A phenylalanine sits near one end of a long groove in the target, a fimbrial-type adhesion domain-containing protein from Enterobacterales, offering a binder both its ring and its backbone. The starting 78-residue minibinder lays a strand in this groove, with two helices alongside.

Target: MWILRFSLLAAGLSSYLSIAFAAGGDVAFRGTLLEPPPCTINSGNNITVDFGVKVGVKKVDGVNYMQDINYDLVCEPNTHSWVLKLKLTGNSTSFDNAAVQTNISNLGIKILRDGQPFVLGSEITTTPASKPQLKAVPVQKPGVLLTEGAFEAAVTLQADYQ

Starting binder: QDNEAPILFRGFLQKGPDEDNSPALKELEKEQKELIEEAKKRPGSGEANKAHIKRIREKNRRIFEDYKKRRKEEEEQQ

Computed backbone of the complex, before any changes:
């Protein structure tokens, strides 16, 4: 009687362990096969946008001095139904959530995607073949004068399949 | 991480077109263009690139201080 009860408990634990082991093994192997394809932005280099030295303090209006943001986006083939997301990460201005804060508190750099504001921290859906046209334009805090000086800003452009 | 790229923006706010022919502004423009070409070159990992960008910002600050000195000298000679 004691040996049969002990054997039934051991058999039940053995069957439970066997099921758990098999399930865990399958998940790990499939996880390795399901990694999203990598993307490369701009051949791994920094993207630069130069507004030049002749940006007029009284001419900043969100239209003047608009520049292209030239970038390459190359992804490995998508053999699954992954969705490509593009995101800008950085510090926005207090007066425009699509404008990057510069070292000049009253000056931002507004980012446009296909002519529409690209809100910092938002994601957009795209493909490598149809990547958005990016542009940048200086913007001023409403009602505040700009002063002469060098300005700079930075954001990070990120591309991931999800 | 090649799926991420910094976008570096720079320029110079000027008071008006009276400065367009300044030798100081022409030197500033030359120095800024050289600095932009240096900024494009990513030197390695994300941390190495952050340090690189910080050095670029410091160089840009010195270039602007030198411009201010040259501009003051130009104005005093007129």
């Amino acid at each position: 009687m004691w040996i049969l009860r002990f054997s039934l408990l051991a058999a039940g634990l053995s069957s439970y362990l066997s099921i758990a082991f098999a399930a865990g093994g399958d998940v790990a192997f499939r996880g390795t096969l399901l990694e999203p394809p990598p993307c490369t932005i701009n051949s791994g280099n920094n993207i630069t946008v130069d507004f030049g030295v002749k940006v007029g303090v009284k001419k900043v209006d969100g239209v003047n001095y608009m520049q292209d943001i030239n970038y390459d986006l190359v992804c490995e083939p998508n053999t699954h139904s992954w969705v490509l997301k593009l995101k800008l990460t950085g510090n926005s201005t207090s007066f425009d959530n699509a404008a990057v804060q510069t070292n000049i508190s009253n000056l931002g750099i507004k980012i446009l995607r296909d002519g529409q504001p690209f809100v910092l921290g938002s994601e957009i859906t795209t493909t490598p073949a149809s990547k958005p046209q990016l542009k940048a334009v200086p913007v001023q805090k409403p009602g505040v004068l700009l002063t002469e000086g060098a300005f700079e800003a930075a954001v990070t452009l990120q591309a991931d399949y999800q | 991480q090649d799926n991420e790229a910094p976008i570096l923006f720079r320029g110079f706010l000027q008071k008006g077109p009276d400065e367009d022919n300044s030798p100081a502004l022409k030197e500033l423009e030359k120095e800024q263009k050289e600095l932009i070409e240096e900024a494009k070159k990513r030197p390695g990992s994300g941390e190495a690139n952050k340090a690189h960008i910080k050095r670029i910002r410091e160089k840009n600050r010195r270039i602007f201080e030198d411009y201010k000195k040259r501009r003051k000298e130009e104005e005093e000679q007129q």

All structures and effects on binding here are a prediction model's presumably reasonable guesses, not measurements. Each design makes substitutions in the reference, the best binder so far, which is initially the starting sequence and changes only where stated.

## Design 1

Binder Asp20, in a loop, only grazes target Lys54. What does D20S do?

It ranks worse. Serine also grazes the lysine, but binder Leu25 loses contact with it. Removing a negative charge nearby may weaken an attraction.

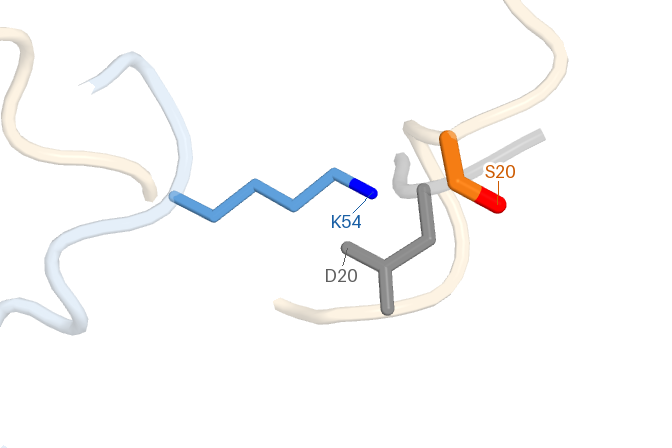
D20S beside target Lys54, with the old side chain gray, the new one orange and target residues blue. Throughout, dashed lines are the polar contacts of just the one model drawn; the text counts only contacts that most of the models share.

## Design 2

On the binder strand, Ile7 touches target Ile47, Ile69, Val155 and Leu157, while Leu13 nestles among target Val55, Val57, Leu107, Leu146, Glu148 and Phe151. How does I7L+L13R fare?

Predicted affinity falls sharply. Leu7 keeps the same partners, but Arg13 abandons most of the hydrophobic ones and hydrogen-bonds to the backbone of target Thr147 and Gly149. Charge in a greasy pocket is the likelier cause, though neither substitution is tested alone.

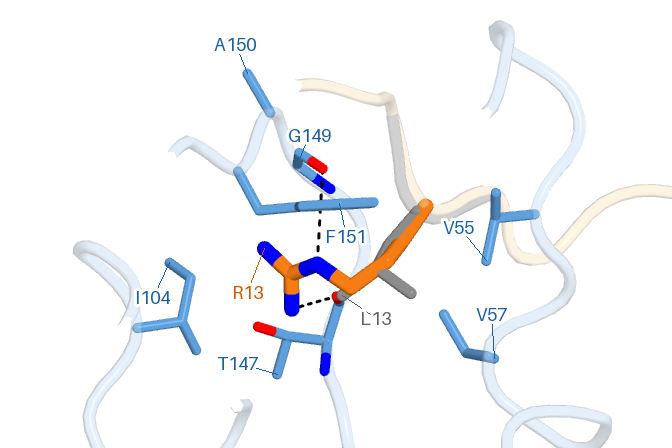
L13R among target Val55, Val57, Ile104, Thr147 and Phe151.

## Design 3

Asn49, on the binder's second helix, hydrogen-bonds to target Asn46. What follows from N49T?

It is expected to hurt. Threonine hardly reaches Asn46, and new contacts there from other binder residues apparently cannot replace the lost bond.

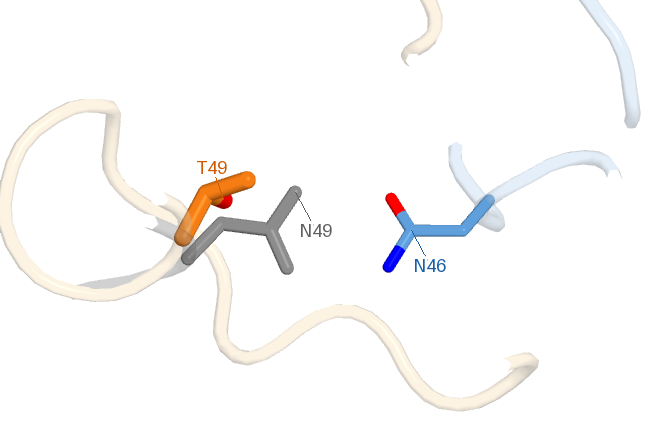
N49T near target Asn46.

## Design 4

Binder Glu4 begins the strand against target Thr156 and Gln158. Does E4P matter?

The ranking hardly moves. Proline keeps the Gln158 contact, while binder Asn3 loses several hydrogen bonds and settles against target Ile41. This end seems tolerant of rearrangement.

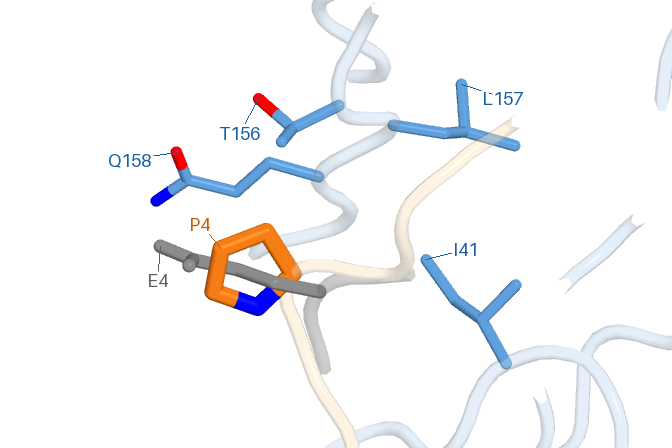
E4P with target Ile41, Thr156 and Gln158.

## Design 5

Binder Leu8 rests on target Asn46 and pairs its backbone with target Ile47 and Val49. Where does L8K rank?

It ranks far worse. The pairing survives, but Asn46 loses its contact with this side chain and its hydrogen bonds to binder Ala39 and Lys40. Leucine may help seat that target loop against the first helix.

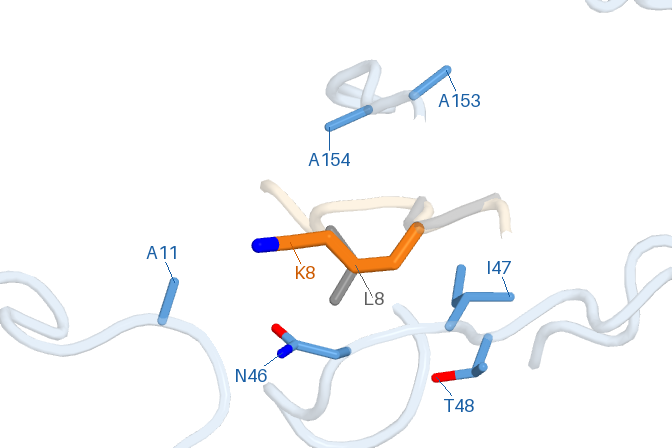
L8K near target Asn46, Ile47 and Thr48.

## Design 6

Next to Leu8 and its contact with target Asn46, binder Phe9 fills a pocket including target Val49, Phe51, Ile111 and Val155. What comes of L8H+F9W?

A large fall in predicted affinity follows. His8 leaves Asn46 and hydrogen-bonds to target Glu152, while Trp9 additionally reaches target Val100 and Ala154. Losing leucine, crowding the pocket, or both could be responsible.

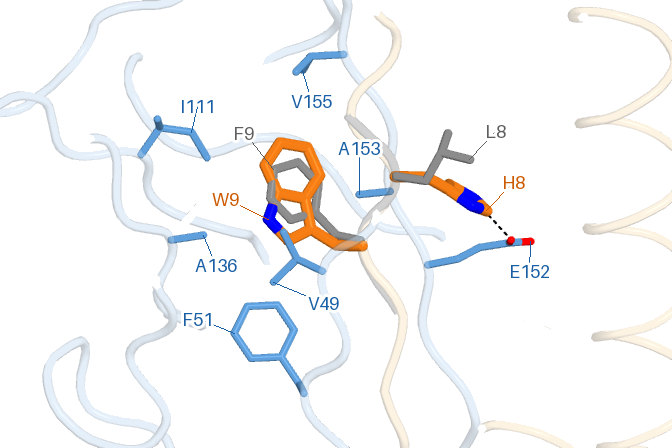
L8H+F9W with target Val49, Phe51, Ile111 and Glu152.

## Design 7

E4D shortens the binder glutamate lying on target Thr156 and Gln158. What is the effect?

Predicted affinity stays about level. Aspartate retains both contacts, suggesting that the extra length contributes little.

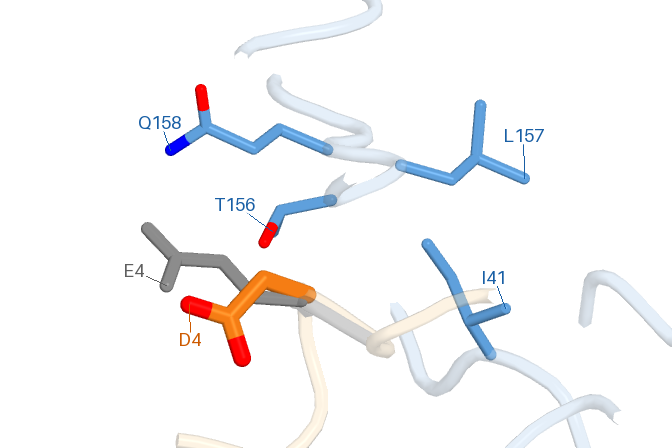
E4D beside target Thr156 and Gln158.

## Design 8

Lys33, on the binder's first helix, has no consistent target partner. How does K33M compare?

This design ranks worse. Methionine finds no partner either, and binder Lys15 loses touch with target Glu148. The contacts offer no clear explanation.

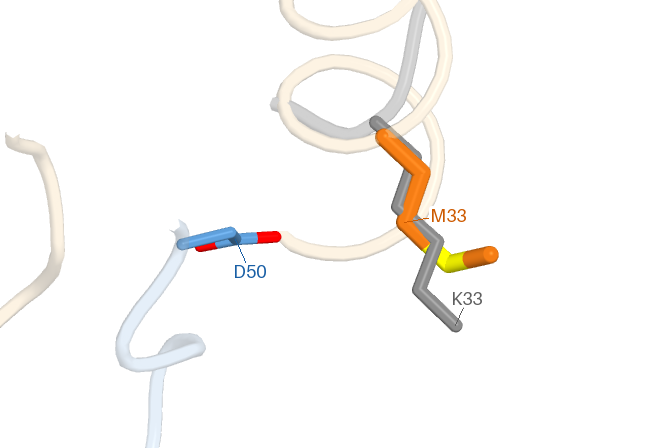
K33M with target Asp50.

## Design 9

Binder Glu29, on the same helix, leans against target Val53. What happens with E29L?

It is expected to hurt considerably. Leucine still touches Val53, but binder Leu28 parts from it and binder Leu25 from target Lys54. The helix may sit less well, despite a new salt bridge between binder Arg10 and target Asp50.

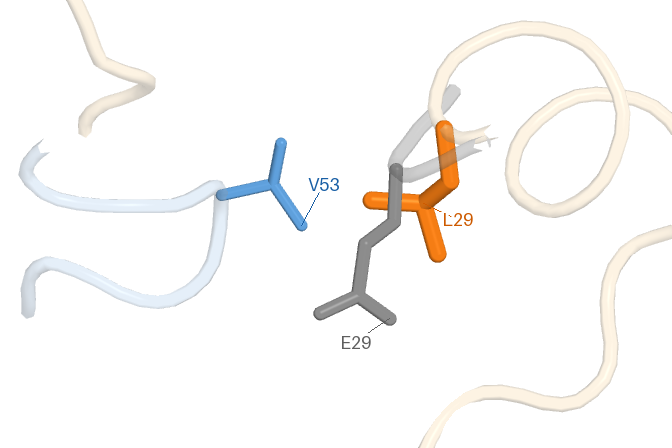
E29L against target Val53.

## Design 10

Binder Glu29 touches target Val53, and binder Asn49 bonds to target Asn46. How does E29L+N49M do?

It ranks worse than the reference, though less severely than E29L alone. Leu29 keeps the Val53 contact, and Met49 lies against Asn46, perhaps compensating in part.

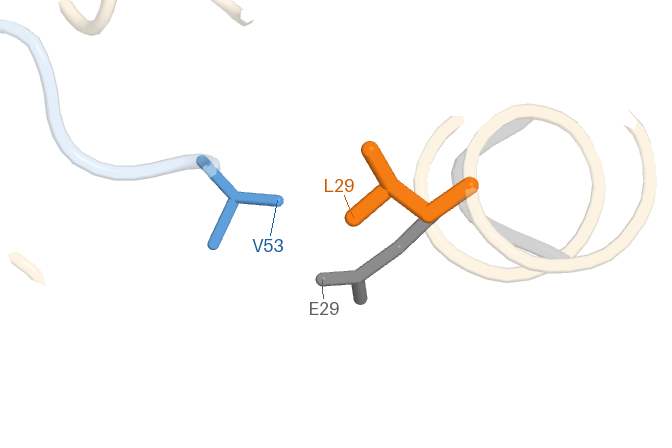
E29L near target Val53, with the old binder laid onto the new pose.

## Design 11

Binder Leu8 and Lys40 both contact target Asn46, the latter through its backbone while also touching target Thr48. What does L8K+K40Y bring?

Predicted affinity falls, though less than with L8K alone. Lys8 retains only backbone pairing, Tyr40 has no lasting target contact, and binder Leu25 and Leu28 leave target Val53. Again the helix seems disturbed, but the contacts do not explain the smaller penalty.

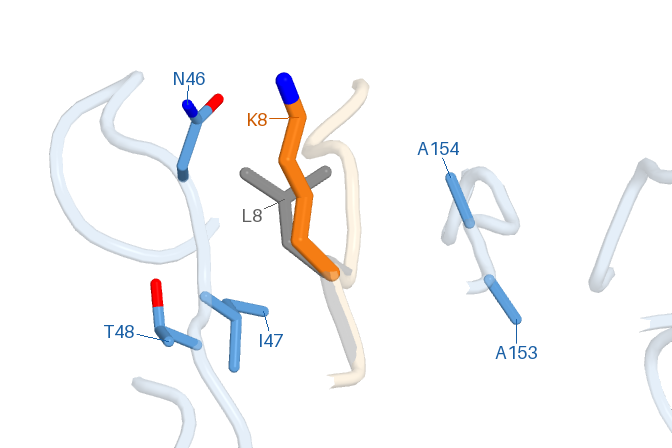
L8K beside target Asn46, Thr48 and Ala154.

## Design 12

Binder Pro6 makes a backbone bond with target Ile47, and binder Phe9 occupies the pocket around target Phe51. Is P6Q+F9W expected to help or hurt?

It is expected to hurt. Gln6 adds a hydrogen bond to target Thr156, and Trp9 again touches more of the pocket. Both tryptophan designs rank worse, hinting that the ring is too large, although neither isolates it.

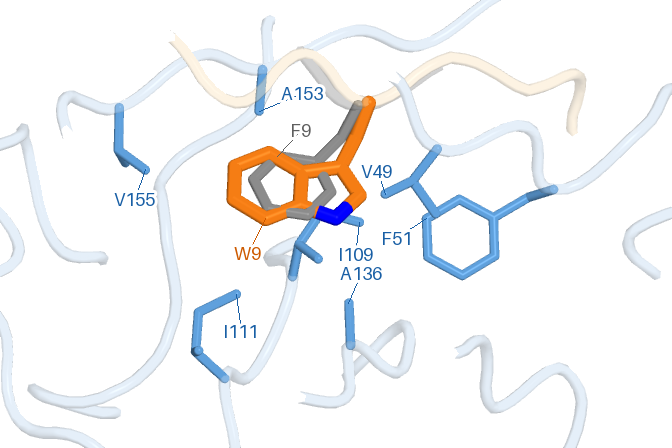
F9W among target Val49, Phe51, Ile109, Ile111 and Val155.

## Design 13

Binder Glu4 touches target Thr156 and Gln158. Just past the strand, binder Gln14 touches target Lys54 and pairs with target Val55 and Val57. How does E4I+Q14L fare?

It ranks better and becomes the reference. Ile4 touches Gln158, and Leu14 keeps the backbone pairing but leaves Lys54. Binder Pro17 now meets target Lys54 and Gly56, and binder Arg10 forms a salt bridge with target Asp50. A better-seated loop may contribute, but neither substitution can be credited alone.

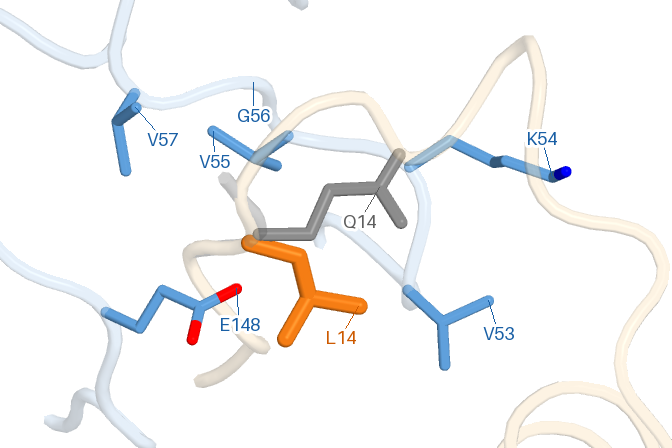
Q14L with target Lys54, Val55, Gly56 and Val57.

## Design 14

Binder Leu13 now contacts target Val55, Val57, Leu146 and Phe151, while Leu14 pairs with those valines through its backbone. What does L13N+L14I do?

Predicted affinity falls steeply. Asn13 loses Val55 and Leu146, whereas Ile14 keeps the pairing and adds target Lys54. A polar amide in the hydrophobic pocket is the more plausible culprit.

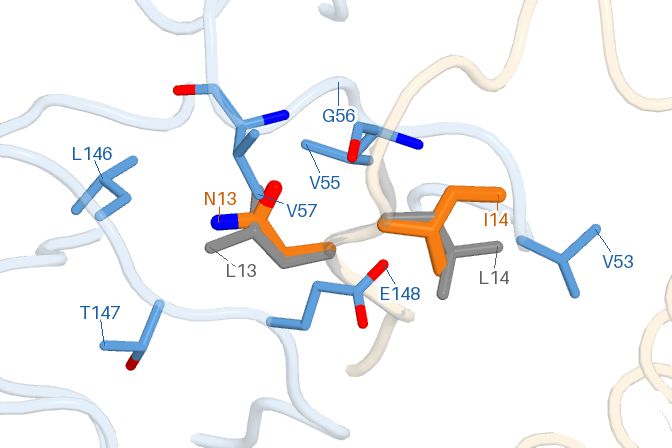
L13N+L14I near target Val55, Val57 and Leu146.

## Design 15

Binder Leu13 fills that same pocket, and binder Glu29 rests on target Val53. Where does L13Q+E29V land?

It ranks far worse. Gln13 touches target Leu107 and Phe151 and bonds to the backbone of target Thr147, but loses both pocket valines and Leu146. Val29 still touches Val53. Poor pocket filling probably matters, though E29L's result suggests that replacing Glu29 could also cost.

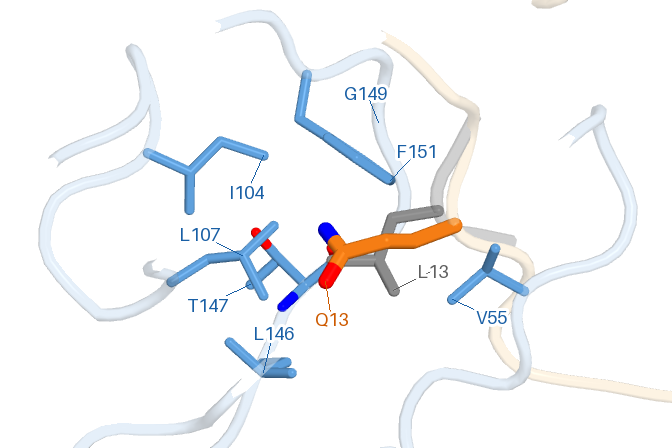
L13Q among target Val55, Leu107, Thr147 and Phe151.

## Design 16

Binder Arg10 pairs its backbone with target Val49 and Phe51 and forms a salt bridge with target Asp50. What follows from R10Y?

Predicted affinity rises, making this the reference. Tyrosine gives up the salt bridge, keeps the pairing and lies against target Glu152. Backbone bonds return between binder Phe12 and target Val55, and from binder Ala39 and Lys40 to target Asn46. The flat ring may cover the groove's edge in a way that lets strand and helix settle.

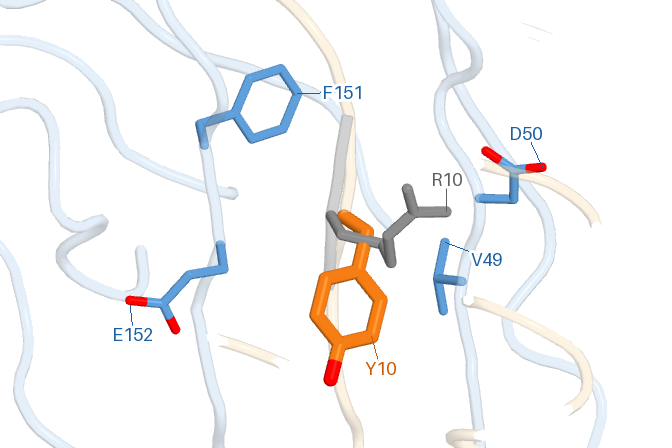
R10Y with target Val49, Asp50, Phe151 and Glu152.

## What the target wants

The best design overall carries E4I+R10Y+Q14L and ranks far better than the start.

Final binder: QDNIAPILFYGFLLKGPDEDNSPALKELEKEQKELIEEAKKRPGSGEANKAHIKRIREKNRRIFEDYKKRRKEEEEQQ

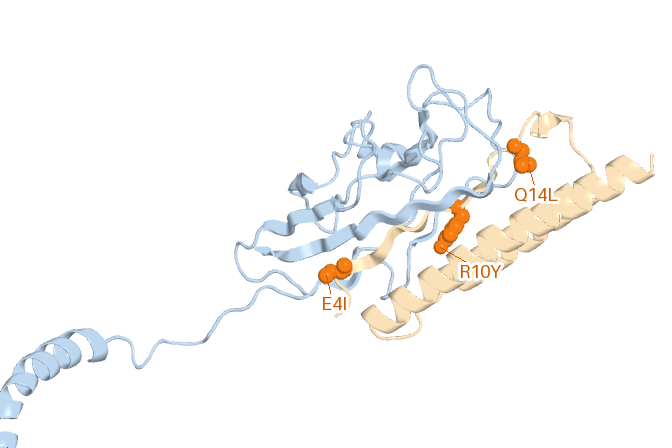
The final complex, target pale blue and binder pale orange, with the side chains of E4I+R10Y+Q14L as orange spheres.

The predictions favor a strand that hydrogen-bonds to both sides of the groove and fills it with hydrophobic side chains: binder Ile7, Phe9 and Leu13, the last against target Phe151. Along the rim they favor leucine at binder position 8 and tyrosine over arginine at 10. Position 4 tolerates varied side chains, and isoleucine there together with leucine at 14 is expected to help.

Away from the strand, the predictions favor keeping binder Asp20, Glu29, Lys33 and Asn49. They argue against lysine at 8 and, on the evidence of paired substitutions, against tryptophan at 9 and especially polar or charged side chains at 13.